Nanobody variants against a CRISPR-associated RAMP protein

The target is a CRISPR-associated RAMP protein of the SSO1426 family, from Clostridia: MFDKFENRYIVKGTIVALKPIHIGKGQESMDPTEVDSPVIKDENGRPLIPGSSLKGVLRSFVERVLSSGAFEGYRSCLIVNDEPCVNGDYVKKLKDKYDKDYKKIAEEIYERSCNVCRLFGSNNLAAKLTIKDLNSIDEKTFFDMRDGVGIDRDTGTAKDGKKYNYEITPSGTKFELYMTGDNLDDDDLELLKLCLNVLKNGQISVGGMTSRGLGTIKLIDEKIYKVDKSNLKEYVSNGLSEEMRWNDV

The starting binder is a nanobody (VHH): EVQLVESGGGLVQPGRSLTLSCAASGFTVSEYVMTWYRQAPGKQRELVAFIYRDVTYYADSVKGRFTISRDNAKNSIYLQMNSLRPEDTALYYCAALDLDEEDDGPGNNYWGQGTQVTVSS

The two are predicted to dock like this:
């Protein structure tokens, strides 16, 4: 699988914030001149959507859809229930059986893996789908600040009356989407289409505070390319071209 | 620092063989499309061969005579050139293309300086 080339799908497009976005740096700021909860930014001070954040919400969406039984013949494990399709004990048994035949071990892990893990990856399986960090297209962003109250995560109630502020990336901010899928089969493509449709319809939210109406995004101006053995020479020589456009009509 | 260093060029008689080597540093050859190009005097640079995972490609002019290979342990690629002809005379370049780069431009990300192959009596 990973030592072979069958195809690569390349998805390019624009992500537009329909609602303000807050994707924090992961910890409260220790700098007294900075807001309490700043947004993650690139080296130029522009906002970004981590590729892992978008990939995570798309994975969760696909897991929910497949768990509903809406897609006949598709499998999903529920990572939140600590019930992965491939666990450490199974991997250890494969390593004991096949020793250093890493290709065979990877094939067995893939065959046992559910459709979600095959596409999005797992602790034991490299993902076929990769989403690059989404950098802002805008030259400059005017961040806003909002007041909030800290919530105790164990109780769901306000912390001892402590005020804090948080930074937001304004609605209308545009981000560049670059997403690739390697060696996708027909089942993978159905899941990719599901992801793209939910993004085009504005039905995915990233970041925190979604209960307060933050984080909704929409995909526009998407272009999808397919590279396979029949056009790989052209791609190596000249890069992407309109002849490589993939259109499932 | 990324580097591609070609070696193994030289002067040979028609019908003889040469093996070109390209040693890479700063990246892993197995993750890239590794390519040999050549440029003869007064001609445009042409693609000779590439290797990517399990896929190899050869230009029609060299198919059956040249073989590209990869050694992951030495982080190197090779071009075995058999039955050399005077028209194979050129400066041979190693190049690498990272398919994971977000780049709108065509062509390879990295280039070597080249090694001269001259086929003459």
């Amino acid at each position: 699988m990973f030592d072979k080339f069958e195809n690569r799908y390349i998805v390019k497009g624009t992500i537009v914030a329909l609602k303000p976005i807050h994707i924090g740096k992961g910890q409260e700021s220790m700098d007294p001149t900075e807001v309490d909860s700043p947004v993650i930014k690139d080296e130029n001070g522009r906002p970004l959507i981590p590729g892992s954040s978008l990939k995570g919400v798309l994975r969760s969406f696909v897991e929910r859809v497949l768990s509903s039984g809406a897609f006949e013949g598709y499998r999903s494990c529920l990572i939140v229930n600590d019930e992965p399709c491939v666990n450490g004990d199974y991997v250890k048994k494969l390593k004991d059986k096949y020793d250093k035949d890493y290709k065979k071990i990877a094939e067995e892990i893939y065959e046992r893996s559910c459709n979600v893990c095959r596409l999005f990856g797992s602790n034991n399986l490299a993902a076929k789908l990769t989403i690059k960090d989404l950098n802002s297209i805008d030259e400059k962003t005017f961040f806003d600040m909002r007041d909030g109250v800290g919530i105790d995560r164990d109780t769901g109630t306000a912390k001892d009356g402590k005020k804090y502020n948080y930074e937001i990336t304004p609605s209308g901010t545009k981000f560049e989407l670059y997403m690739t899928g390697d060696n996708l089969d027909d089942d993978d493509l159905e899941l990719l289409k599901l992801c793209l449709n939910v993004l085009k319809n504005g039905q995915i939210s990233v970041g925190g505070m979604t209960s307060r109406g933050l984080g909704t995004i929409k995909l526009i101006d998407e272009k999808i390319y397919k590279v396979d053995k029949s056009n790989l020479k052209e791609y190596v020589s000249n890069g992407l071209s309109e002849e490589m456009r993939w259109n499932d009509v | 620092e990324v580097q591609l260093v070609e070696s193994g060029g030289g002067l040979v008689q028609p019908g003889r063989s040469l093996t070109l080597s390209c040693a890479a540093s700063g990246f892993t050859v197995s993750e890239y499309v590794m390519t040999w190009y050549r440029q003869a005097p007064g001609k445009q640079r042409e693609l000779v061969a590439f290797i990517y995972r399990d896929v190899t490609y050869y230009a029609d002019s060299v198919k059956g005579r040249f073989t590209i290979s990869r050694d992951n342990a030495k982080n190197s690629i090779y071009l075995q050139m058999n039955s050399l002809r005077p028209e194979d005379t050129a400066l041979y370049y190693c190049a690498a293309l990272d398919l994971d780069e977000e780049d709108d431009g065509p062509g390879n990300n990295y280039w070597g300086q080249g090694t001269q192959v001259t086929v003459s009596s």

Numbering runs sequentially along each chain, not by an antibody scheme. The site combines a hydrophobic helical patch (target Leu232, Tyr235 and Val236), an N-terminal loop (Phe2 to Phe5), and strands carrying Arg8, Lys12, Glu176, Tyr178 and Asp182. The binder's CDR2 covers the loop and part of the helix, while CDR3 reaches across the helix and strands.

All effects on binding are predictions from modelled structures, with nothing measured. Each trial is compared with the template, the best design so far.

1. The swaps L97R, G107E and N109L leave predicted binding about unchanged. Binder Arg97 keeps leucine's contact with target Val236 and adds hydrogen bonds to the backbone there and at Tyr235. Binder Glu107 and Leu109 find no lasting partner, and the salt bridge to target Lys12 passes from Asp104 to Asp103. The template stays.

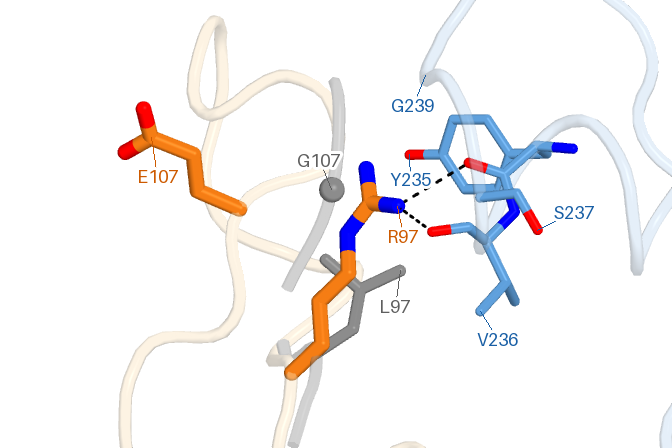
L97R and G107E near target Tyr235, Val236, Ser237 and Gly239, with old side chains gray, new ones orange and target residues blue. The close-ups each come from a single predicted structure, whose polar contacts are dashed; the text counts only contacts that most of the models share.

2. Together, L99W, E101L and G107E are predicted to improve binding. Binder Leu99 lies against target Arg8 and Tyr235; the larger tryptophan also reaches Phe5, Val227 and Leu232. Binder Leu101 only grazes target Tyr178, and Glu107 has no stable contact. Broader hydrophobic packing may explain the gain, though no swap is isolated. All three enter the template.

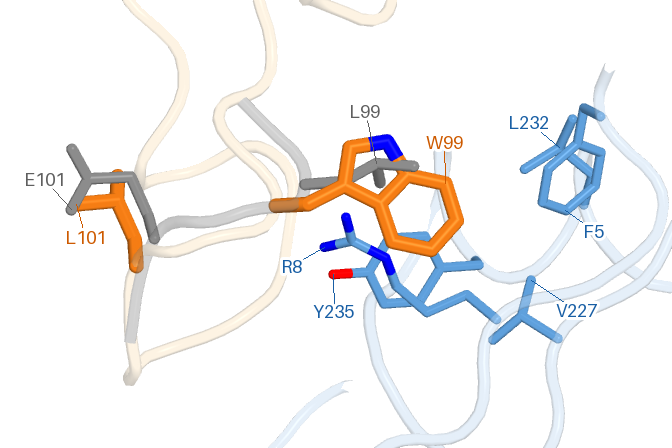
L99W and E101L with target Phe5, Arg8, Val227, Leu232 and Tyr235.

3. D54N makes the nanobody less likely to bind, by the model. Binder Asp54 rests on target Lys4 and hydrogen-bonds to the Phe5 backbone, whereas Asn54 meets target Ala126 in a different pose. The carboxylate may help locate CDR2 on the loop in a way the similarly sized amide cannot. Asp54 stays.

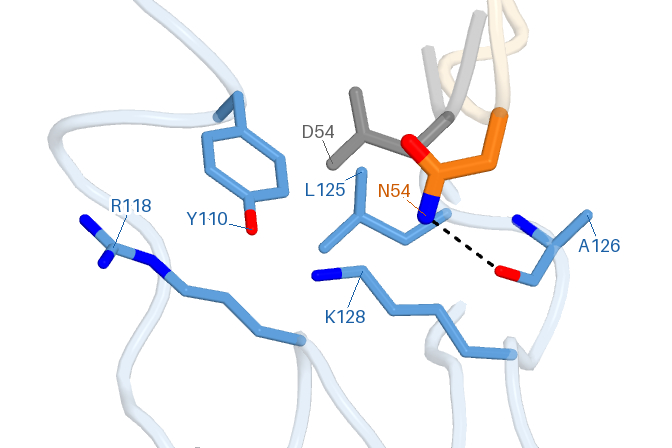
D54N near target Tyr110, Leu125, Ala126 and Lys128, with the old binder laid onto the new pose.

4. Combining T35H, F50L and Y52A is predicted to impair binding greatly. In the template, Phe50 covers target Leu232, Lys233 and Val236, Tyr52 meets Phe5, and Thr35 just brushes Val236. The variant cannot be placed reliably and is dropped. Losing two aromatic rings is a plausible cause, although His35 may contribute.

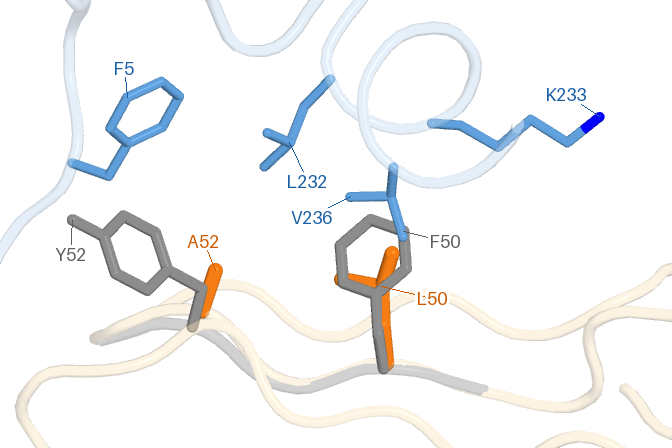
F50L and Y52A near target Phe5, Leu232, Lys233 and Val236, with the variant laid onto the template's pose.

5. With R53L, W99L and N109L, predicted binding weakens. Binder Leu53 still touches target Asp3, Lys4 and Phe5, but its side chain cannot make arginine's hydrogen bond to the Lys4 backbone. Binder Leu99 covers less than tryptophan, and position 109 remains unengaged. Either loss could matter, and the template stands.

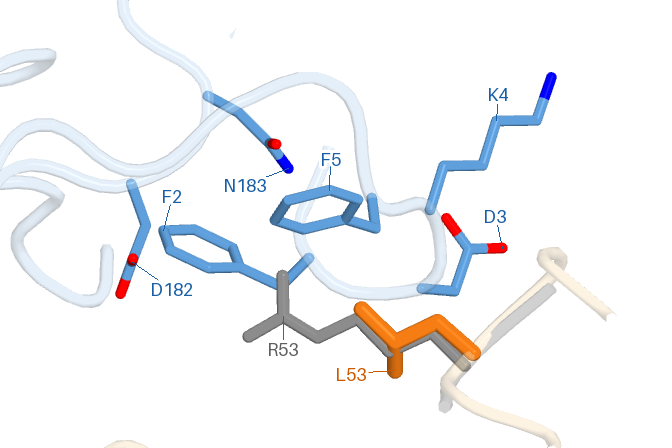
R53L beside target Phe2 to Phe5, Asp182 and Asn183.

6. The variant carrying R53G, E102Y and D104E is less likely to bind, by the model. Binder Gly53 gives up nearly all of arginine's hold on the target loop. Binder Tyr102 keeps contact with target Tyr178 but loses a backbone hydrogen bond to Lys12, while Glu104 lacks aspartate's salt bridge to that lysine. These losses cannot be separated, and no swap is kept.

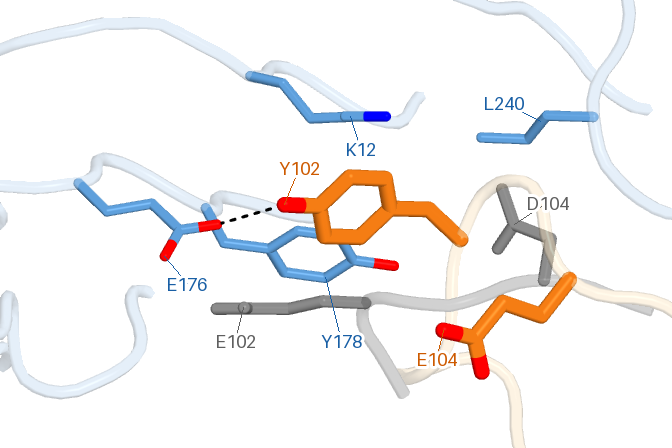
E102Y and D104E near target Lys12, Glu176, Tyr178 and Leu240, with the old binder laid onto the new pose.

7. F50Q, Y52V and D54L are predicted to impair binding severely. The pose changes: binder Gln50 loses the helix, Val52 moves to target Tyr102, and Leu54 lies against target Tyr110, Leu125 and Lys128. This again suggests that the original CDR2 side chains set the binder's orientation. The template retains them.

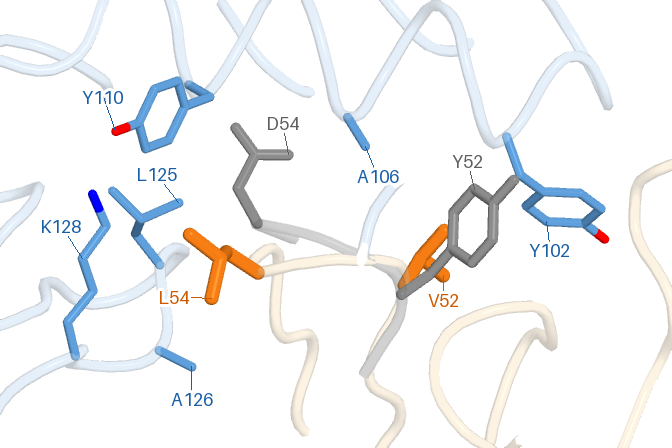
D54L and Y52V near target Tyr102, Tyr110, Leu125 and Lys128, with the old binder laid onto the new pose.

8. D104E alone makes little difference to predicted binding. Binder Asp104 pairs with target Lys12 and touches Gly239 and Leu240; the longer glutamate instead rests against Tyr178 and hydrogen-bonds to it. The exchange appears roughly even, so Asp104 remains.

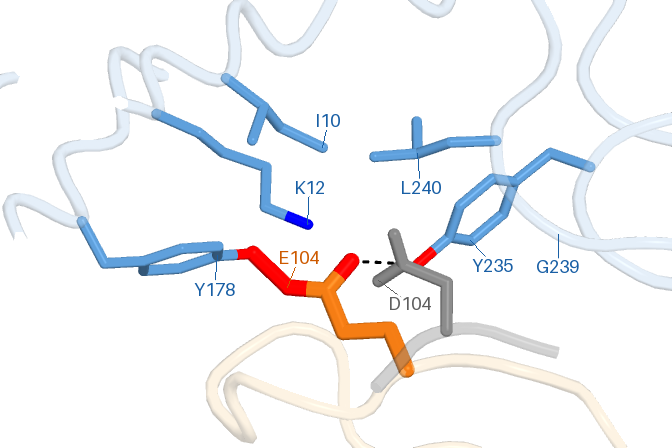
D104E with target Lys12, Tyr178, Gly239 and Leu240.

9. E102P makes the nanobody more likely to bind, by the model. Binder Glu102 sits near target Glu176, another negative charge. Proline removes that pairing, keeps contact with target Tyr178 and adds Lys132. Elsewhere, binder Tyr52 and Arg53 gain hydrogen bonds to target Arg8 and the Phe2 backbone, respectively. Reduced repulsion or a stiffer loop could be responsible, and Pro102 joins the template.

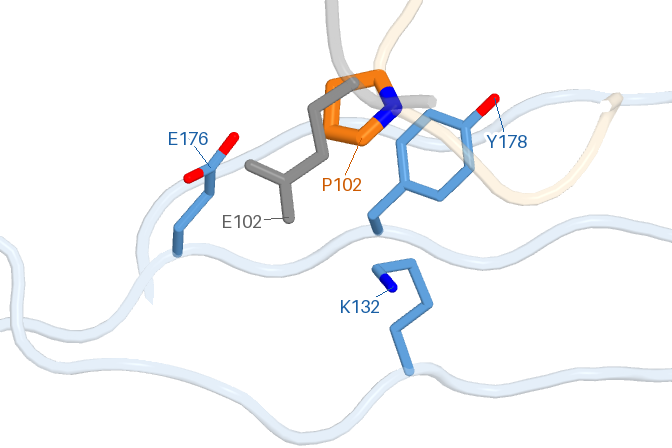
E102P beside target Lys132, Glu176 and Tyr178.

10. Applied together, R53L, W99L and P102Y are predicted to impair binding. Binder Leu53 loses arginine's hydrogen bonds to the target loop and its salt bridge with Asp182, and Leu99 packs less widely than tryptophan. Binder Tyr102 finds new contacts at target Tyr235 and Gly239, apparently without making up the difference. The template is unchanged.

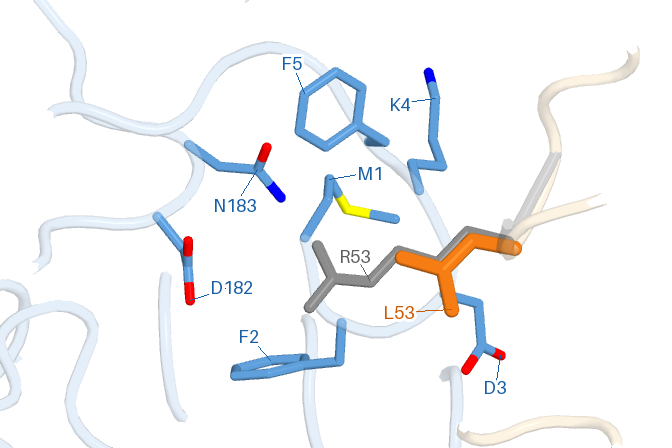
R53L with target Met1 to Phe5, Asp182 and Asn183.

11. After L97Y, the model finds binding less likely. Binder Leu97 touches target Tyr235 and Val236, but tyrosine keeps only Tyr235, and binder Phe50 also loses Val236. A rigid ring may disturb packing that the flexible arginine of trial 1 could accommodate. Leu97 stays.

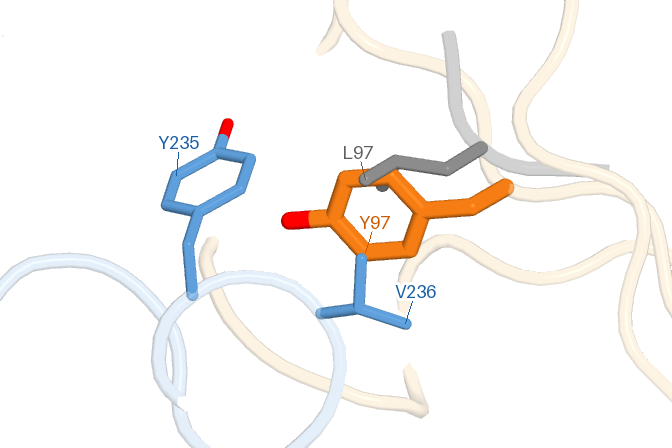
L97Y beside target Tyr235 and Val236.

12. The swaps W99L, P102E and D104P are predicted to improve binding. The contacts do not readily explain this: binder Leu99 packs less widely, Glu102 is again near target Glu176, and Pro104 only skims the surface, replacing an aspartate that had become unengaged. Binder Asp100 and Asp103 do gain backbone hydrogen bonds to target Lys132 and Tyr178, respectively, so Pro104 may help shape CDR3, though its effect is not isolated. This variant becomes the template.

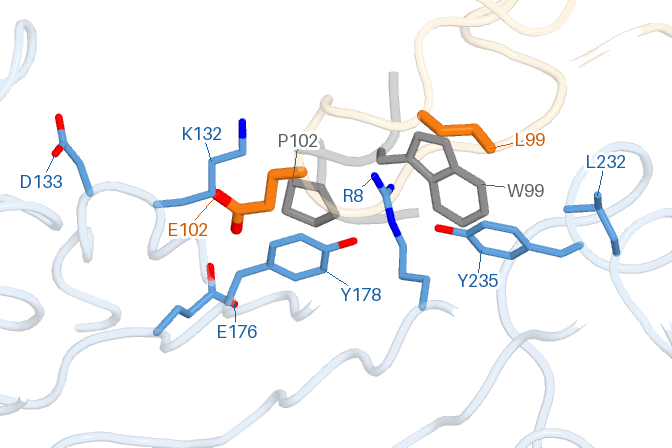
W99L and P102E with target Arg8, Lys132, Glu176, Tyr178 and Tyr235.

13. P104F leaves the nanobody far less likely to bind, by the model. Phenylalanine presses on target Tyr235 and Gly239, which proline only skims. However, binder Asp103 loses its bonds to target Lys12 and Tyr178, and Pro106 loses target Asn238. The bulky ring probably displaces the surrounding loop, so Pro104 is kept.

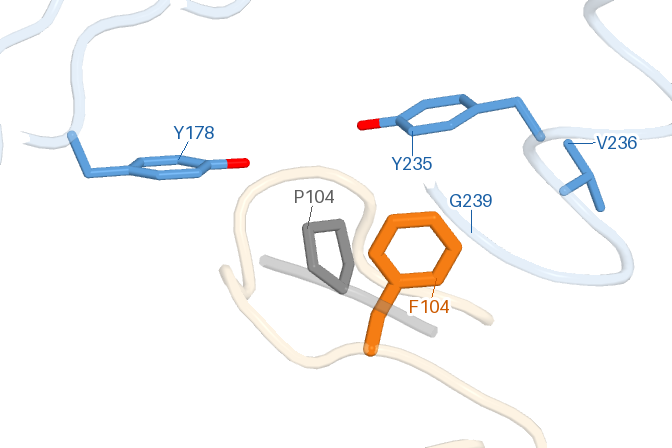
P104F near target Tyr178, Tyr235, Val236 and Gly239.

14. For Y52Q, D100W and D103Y, the prediction is sharply impaired binding. The swaps remove the binder ring that meets target Phe5 and the carboxylates that pair with Arg8 and Lys12. Any of these losses could contribute, but no dependable pose emerges from which to judge new contacts. The template holds.

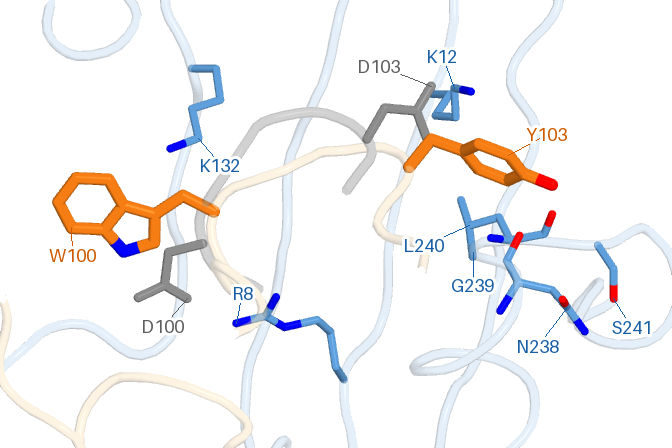
D100W and D103Y near target Arg8, Lys12, Lys132 and Asn238, with the variant laid onto the template's pose.

The best design overall is the variant from trial 12: EVQLVESGGGLVQPGRSLTLSCAASGFTVSEYVMTWYRQAPGKQRELVAFIYRDVTYYADSVKGRFTISRDNAKNSIYLQMNSLRPEDTALYYCAALDLDLEDPGPENNYWGQGTQVTVSS

It differs from the start by E101L, D104P and G107E, since positions 99 and 102 have returned to their starting residues. The model places it confidently and finds it far more likely to bind than the start. None of the three changed residues makes a steady target contact, which suggests an indirect benefit through loop shape or charge.

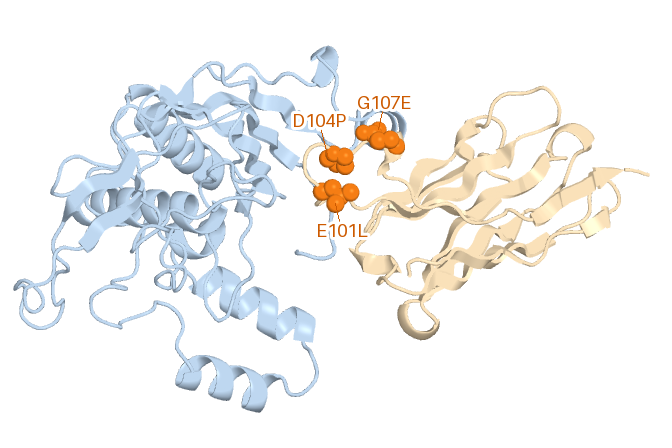
The whole final complex, with the target pale blue, the binder pale orange and side chains that differ from the start as orange spheres.

The predictions favor a binder that holds the target's helix, loop and strands together. In CDR2, they favor aromatic side chains at 50 and 52, against the target's helical patch and Phe5, and arginine at 53 for the loop backbone and Asp182, although these preferences rest on combined swaps. At binder position 54, aspartate is preferred even to asparagine.

In CDR3, the favored design places Asp100 and Asp103 opposite target Arg8 and Lys12, with leucine at 97 and proline at 104. Position 99 takes a hydrophobic side chain against target Tyr235, either leucine or tryptophan depending on its neighbors. At 102, proline beats glutamate as a single swap, but it is untested alongside Pro104. The predictions argue against aromatic rings at 97 or 104, against stripping CDR2 of its rings or charges, and against trading the CDR3 salt bridges for bulk.